# Mutating a helical minibinder against the UPF0102 protein GSD1FS_0245

Target, the Bifidobacterium UPF0102 protein GSD1FS_0245 (possibly one domain of it): MDTQNLNQTGIHADELGTLGVEACKARLLADHLDSHELGRLGEQICHAWLIERHWHVLDRNWHCRFGELDIIALTPHGTIAFIEVKTRRSTLYGLPEEAVHASKQVKIRRSAVQWLMSAGKGIRHIGVRFDVIAVTVDKADVRIHHIPEAF

Starting design, a 94-residue minibinder: MSEEEDEEEIRNFFSIIQLFIQIFADEFGLDEENREKAKSLAKFFEKLYENDPEKFKKIAKIIKELFNEGPPDDEDDFREFFKKFFKLFKKAQQ

Modelled complex:
């Protein structure tokens, strides 16, 4: 670690990309995260979670005119998964819905086509699918729920 | 171009075609006839890809030229694209 960009929480900006799931959980449980930081760390824990399961992450936060693709990853069996990450704090009276709205599903599919025609050109694969990973942050815990082929 | 690179490119385009059929079903699939068209089209390309990859390659080349101006941006572009796409599909079934 050649450069130190520590804030008061001790989080290195460069280290977020290499952290394991448990270290990412600790950062998600830190006080004073705004919604932007919560979302970014939520995507980071998903990245780490996938790496632990031998997925190959191809792209993150890939943007085009139709929308954004949160995580694009190759499963260990050779399927490209376009993964929508939903990060939220738990509520007192229940858990939020994990479903992706129909209109956003269309935007994600259009964006996936764009990716396959450009950045994904030449990626060997046996198929494509669309997943959701829900990250729920509670006072004491971070829960990760993977919904394969969600839509 | 090596045979492996050709196969990767053809697989990639097969995935693109299947996604486009799914988008058609999503956008226009409230009509049962359109859902059946999408199902029929997906099955046709699946069988073509598996059973006659050289013919699939030729059709893919023609369809790739429909994408030369970029993917469809709006609903009218999608309609024009699918009209051309269905015309090619109907011709390929003859």
């Amino acid at each position: 670690m050649d450069t130190q960009n520590l804030n008061q929480t001790g989080i290195h900006a460069d280290e977020l990309g290499t952290l394991g799931v448990e270290a990412c959980k600790a950062r998600l449980l830190a006080d004073h995260l705004d919604s932007h930081e919560l979302g970014r760390l939520g995507e980071q824990i998903c990245h780490a979670w996938l790496i632990e399961r031998h997925w190959h992450v191809l792209d993150r936060n890939w943007h085009c005119r139709f929308g954004e693709l949160d995580i694009i990853a190759l499963t260990p069996h050779g399927t490209i998964a376009f993964i929508e990450v939903k990060t939220r704090r738990s509520t007192l009276y229940g858990l939020p819905e994990e479903a992706v709205h129909a209109s956003k599903q269309v935007k994600i599919r259009r964006s996936a086509v764009q990716w396959l025609m450009s950045a994904g050109k030449g990626i060997r694969h046996i198929g494509v699918r669309f997943d959701v990973i829900a990250v729920t942050v509670d006072k004491a815990d971070v829960r990760i729920h993977h919904i394969p082929e969600a839509f | 171009m090596s045979e492996e690179e050709d196969e990767e490119e053809i697989r990639n385009f097969f995935s693109i075609i299947q996604l486009f059929i799914q988008i058609f079903a999503d956008e226009f699939g409230l009509d049962e006839e359109n859902r059946e068209k999408a199902k029929s089209l997906a099955k046709f390309f699946e069988k073509l890809y598996e059973n006659d990859p050289e013919k699939f390659k030729k059709i893919a080349k023609i369809i790739k030229e429909l994408f030369n101006e970029g993917p469809p941006d709006d609903e009218d572009d999608f309609r024009e694209f699918f009209k051309k796409f269905f015309k090619l599909f109907k011709k390929a079934q003859q």

The site centred on a target helix running through V106 to M117. It offered the charged R109 and R110 near one end, then a hydrophobic surface of A112, V113, L116 and M117, extended by the strand residues V128 and F130. A target loop carrying K121, R124 and H125 bordered this surface, and another carrying R65 and F66 lay nearby.

The starting binder laid helix 1 across the site. Its I16, L19, F20 and I23 supplied nonpolar packing, while N12, S15 and Q22 made hydrogen bonds. All structures and outcomes here came from a structure prediction model rather than measurement, and real binding may differ.

## Helix 3 and the contact face of helix 1

The first step was K64->S. Between the starting design and this variant, the better predicted binder was the starting design. Neither lysine nor serine at this helix 3 position held a steady contact with the target, and the binder's P71 even gained one with target F66, so the contacts did not explain the loss.

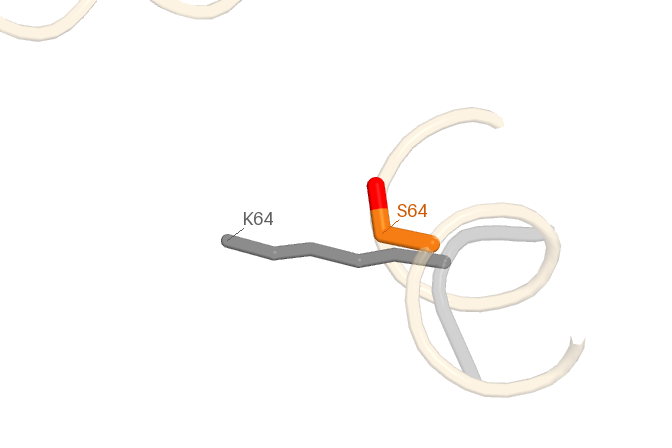
K64->S, with the old side chain gray and the new one orange; target residues, blue in the close-ups, are too distant to appear here. The close-ups each come from a single predicted structure, whose polar contacts are dashed; the discussion ignores those that don't recur across predictions.

N12->Q, in helix 1, was predicted to disfavor binding. The asparagine had hydrogen-bonded to the backbone of target L116 and rested against H125. Glutamine, longer by one methylene, bonded instead to the backbone of target G120 and G122 and lay against K121 and H125. Bonds to the loop were apparently no substitute for the one to L116.

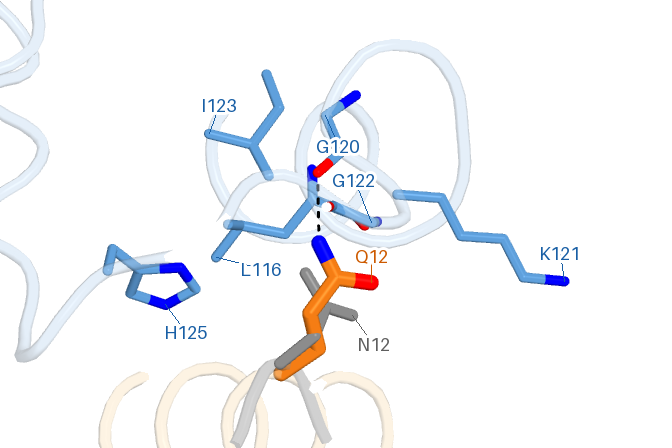
N12->Q beside target L116, G120, K121, G122 and H125.

With I23->E, further along helix 1, predicted affinity decreased. Isoleucine had lain against target R109 and R110, whereas glutamate formed a salt bridge with R110 and touched V106. Elsewhere, the binder's P72 and F78 gained contacts with target Q114 and F66, respectively. An acid looks like a natural partner for arginines, but their long aliphatic stems also offer a packing surface, and covering it was probably worth more here than pairing charges.

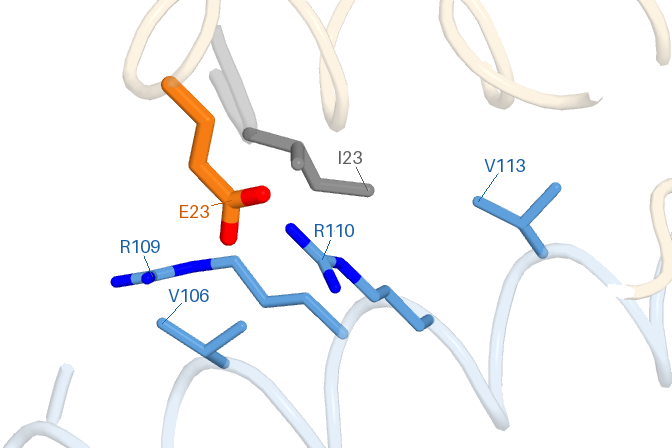
I23->E among target V106, R109, R110 and V113.

The next step, N12->S, tended to worsen computed binding. Serine only grazed target I123 and H125 and made no bond to the L116 backbone, presumably being too short. A longer and a shorter polar residue had now both given up that bond and fared worse. The starting design remained the running best.

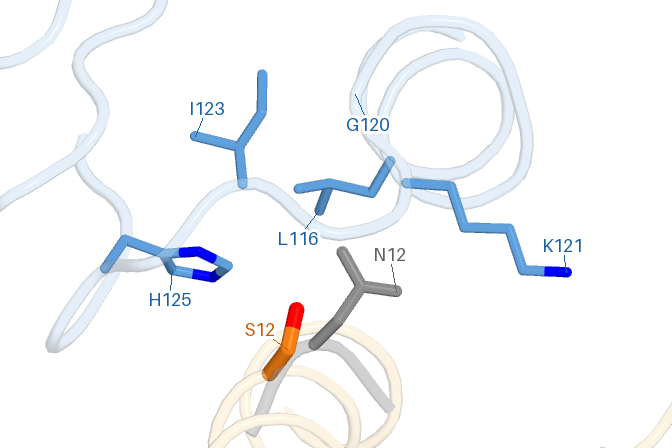
N12->S with target L116, G120, K121, I123 and H125.

Then came F20->L in helix 1. Compared with the running best, the variant was the better predicted binder, and the mutation was carried forward. Leucine sat against target V113 just as phenylalanine had. The new contacts were elsewhere: binder E27 met target V106, binder P71 met V113, and the backbone of binder D73 hydrogen-bonded to R110. The smaller side chain may have let its surroundings settle closer to the target helix.

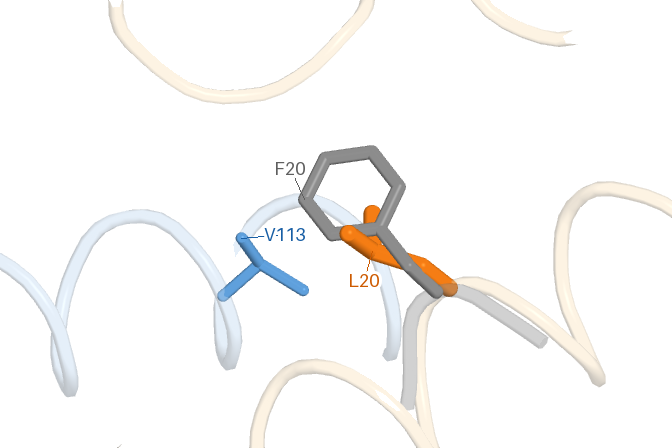
F20->L next to target V113.

R11->Q, also in helix 1, had a neutral influence on modelled binding and was not kept. In the running best, the arginine only brushed target H125, while glutamine made fuller contact with H125 and I126. Extra packing at this spot seemed to count for little.

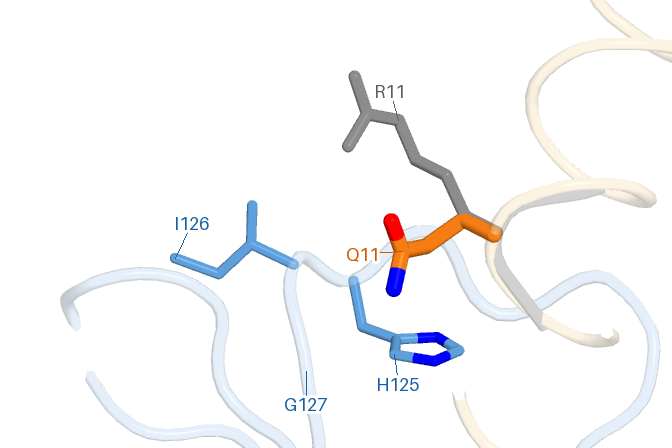
R11->Q alongside target H125, I126 and G127.

## Helix 4

As a result of F78->W, predicted affinity increased, and the variant became the running best. Phenylalanine had scarcely reached target R110, but tryptophan lay against both R110 and target F66. Its broader ring system suits aromatic and arginine partners, which may explain the gain. Other contacts moved too: binder F67 met target V113 and binder R11 met H125, while binder P71 left V113 and M117. The benefit therefore need not have come entirely from the indole's own contacts.

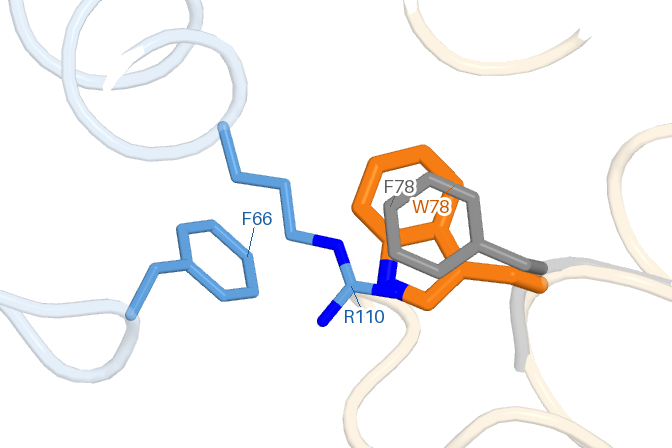
F78->W with target F66 and R110, the old binder laid onto the new pose.

## The middle of helix 1

S15->H tended to worsen predicted binding, and by a large margin. The serine had hydrogen-bonded to target H125. Histidine lost that bond and instead pressed against target H125, I126 and G127. Its neighbours, binder R11 and N12, also lost their bonds to the backbone of target I126 and L116, respectively. The ring was probably too bulky for a place where a small hydroxyl had allowed several polar groups to line up.

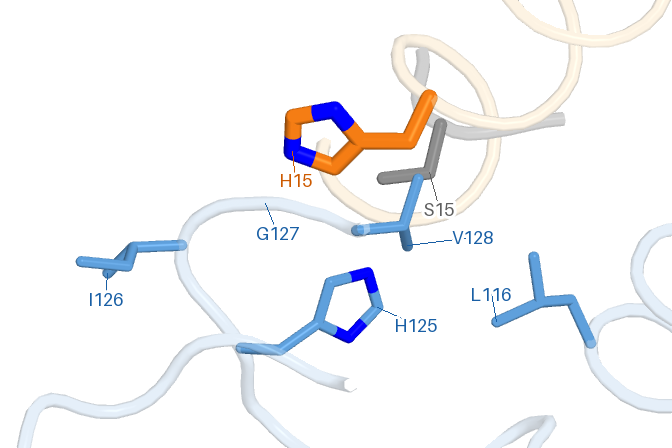
S15->H amid target L116, H125, I126, G127 and V128.

L19->D followed, and of the two designs the running best was by far the better predicted binder. Leucine had nestled among target A112, V113, V128 and F130. Aspartate lay instead against L116, H125 and V128, hydrogen-bonding to H125, and the binder's whole pose shifted. Burying a carboxylate among nonpolar side chains is costly, so the shift most likely reflected the loss of a hydrophobic anchor.

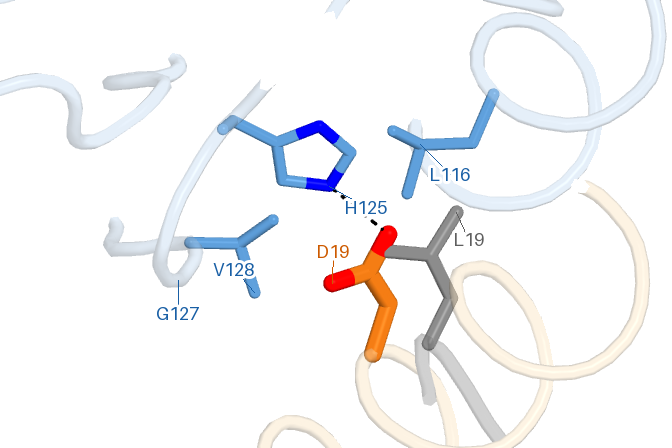
L19->D with target L116, H125, G127 and V128, the old binder superposed on the new pose.

## Polar positions along helix 1

N12->R was neutral for predicted binding, and the asparagine stayed. Arginine preserved the hydrogen bond to the target L116 backbone and added contact with K121. Unlike glutamine and serine, it kept that bond and cost nothing, which suggested that reaching L116 mattered more than the size or charge of the side chain.

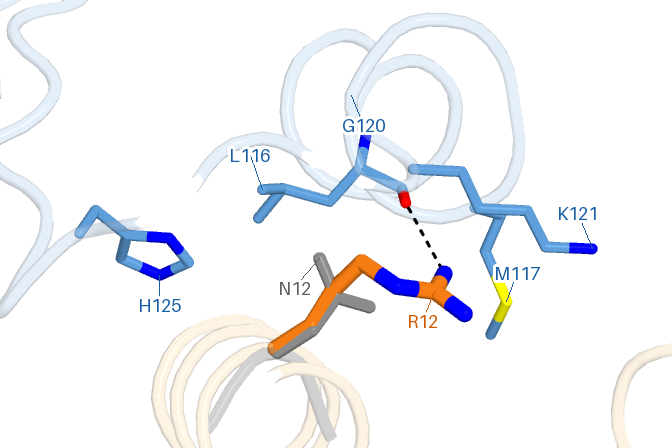
N12->R near target L116, M117, G120, K121 and H125.

After E27->M, computed affinity held, and the running best was unchanged. Methionine kept glutamate's contact with target V106 but could not form its salt bridge with R110. The binder's D73 paired with R110 instead, and its P72 backbone bonded to the same arginine, perhaps compensating. Binder W78 also lost contact with target F66.

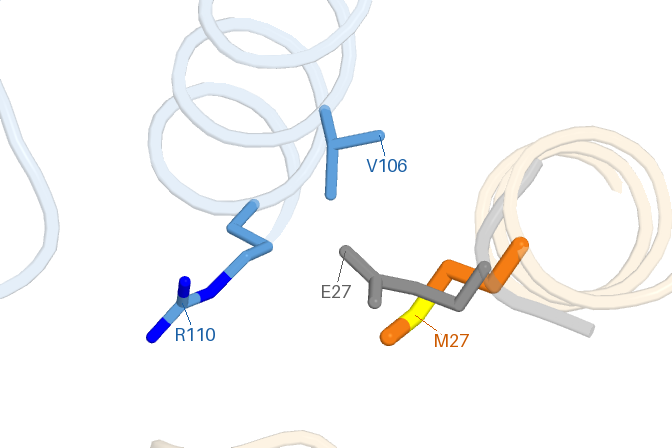
E27->M facing target V106 and R110.

E4->A, near the start of helix 1, tended to leave modelled binding alone and was not adopted. Glutamate had formed a salt bridge with target R124, which alanine hardly reached. Ion pairs at the rim of an interface compete with water and often contribute little, as seemed true here.

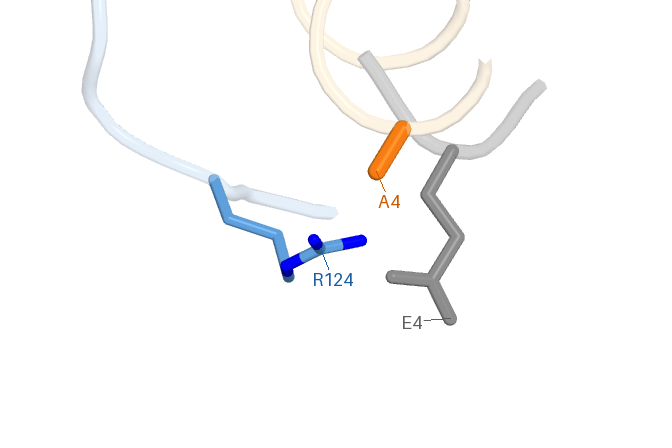
E4->A opposite target R124.

## The binder's loop and position 16

For the loop mutation D73->G, neither the variant nor the running best was predicted to bind better, so aspartate remained. Its salt bridge with target R65 disappeared, and glycine made only glancing contact with target F66 and R110. Binder W78 again came away from F66 without a net penalty, hinting that this contact was not the main source of tryptophan's advantage.

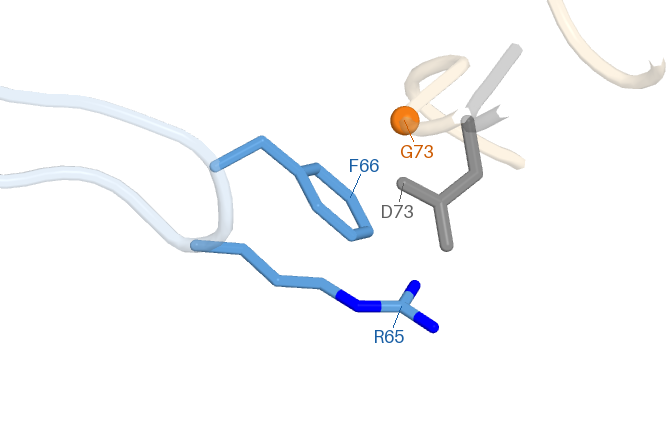
D73->G by target R65 and F66.

I16->Y, in helix 1, strongly disfavored binding in the prediction. Isoleucine had fitted against target L116 and M117, but with tyrosine the binder could not be placed reliably, leaving no new contacts to interpret. One plausible reading was that the long phenolic side chain did not fit between the two helices.

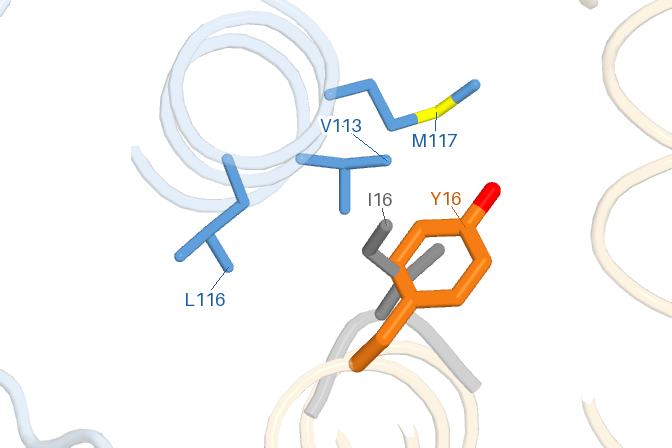
I16->Y with target V113, L116 and M117.

With G70->M, in the loop between helices 3 and 4, predicted affinity increased, and the mutation was kept. Glycine had made no lasting contact, whereas M70 hydrogen-bonded through its backbone to target R65. Binder F67 gained a backbone bond to R65 as well, and contact with target Q114. Meanwhile binder P71 lost its bond to R65, binder E27 left V106, and binder K64 was no longer close to the like-charged target K121. Since the new bonds used the backbone, replacing a flexible glycine may have helped by reshaping the loop. The contacts did not show whether methionine itself was needed.

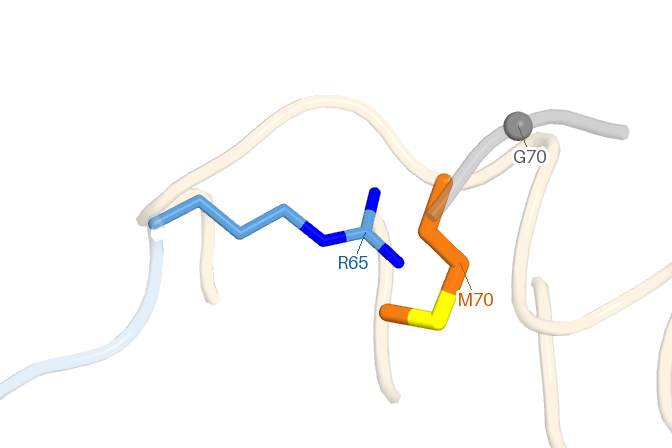
G70->M beside target R65.

## What the target wants from a binder

The overall best design combined F20->L, F78->W and G70->M. It had a confidently modelled interface and was predicted to bind far better than the start.

Final sequence: MSEEEDEEEIRNFFSIIQLLIQIFADEFGLDEENREKAKSLAKFFEKLYENDPEKFKKIAKIIKELFNEMPPDDEDDWREFFKKFFKLFKKAQQ

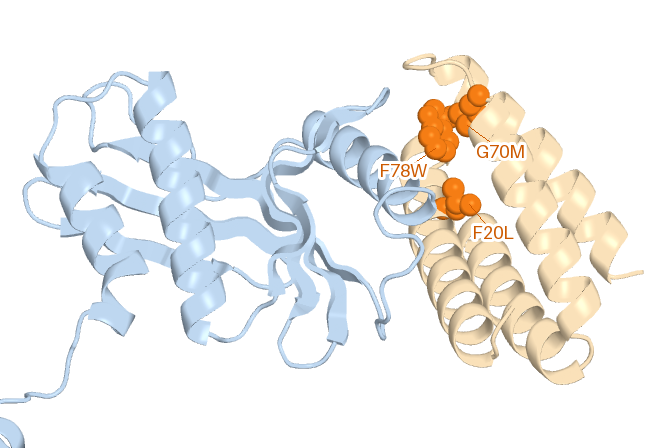
The whole final complex, with the target pale blue, the binder pale orange and the side chains changed by F20->L, G70->M and F78->W as orange spheres.

The predictions favored a binder helix with an aliphatic face: I16 against target L116 and M117, L19 among A112, V113, V128 and F130, L20 on V113, and I23 along R109 and R110. Beside that face, they favored a small hydrogen-bonding residue at binder position 15 for target H125, and a donor at position 12, asparagine or arginine, able to reach the L116 backbone. Beyond helix 1, they preferred a large aromatic at position 78 against target R110, and a segment around binder F67 and M70 that presented its backbone to target R65.

The salt bridges from binder positions 4, 27 and 73 each appeared dispensable when removed singly. The predictions argued against acids at positions 19 and 23, bulky rings at 15 and 16, side chains at 12 that missed L116, and, for unclear reasons, serine at 64. The largest predicted losses came at positions 15, 16 and 19, making the middle of helix 1 the part most worth preserving.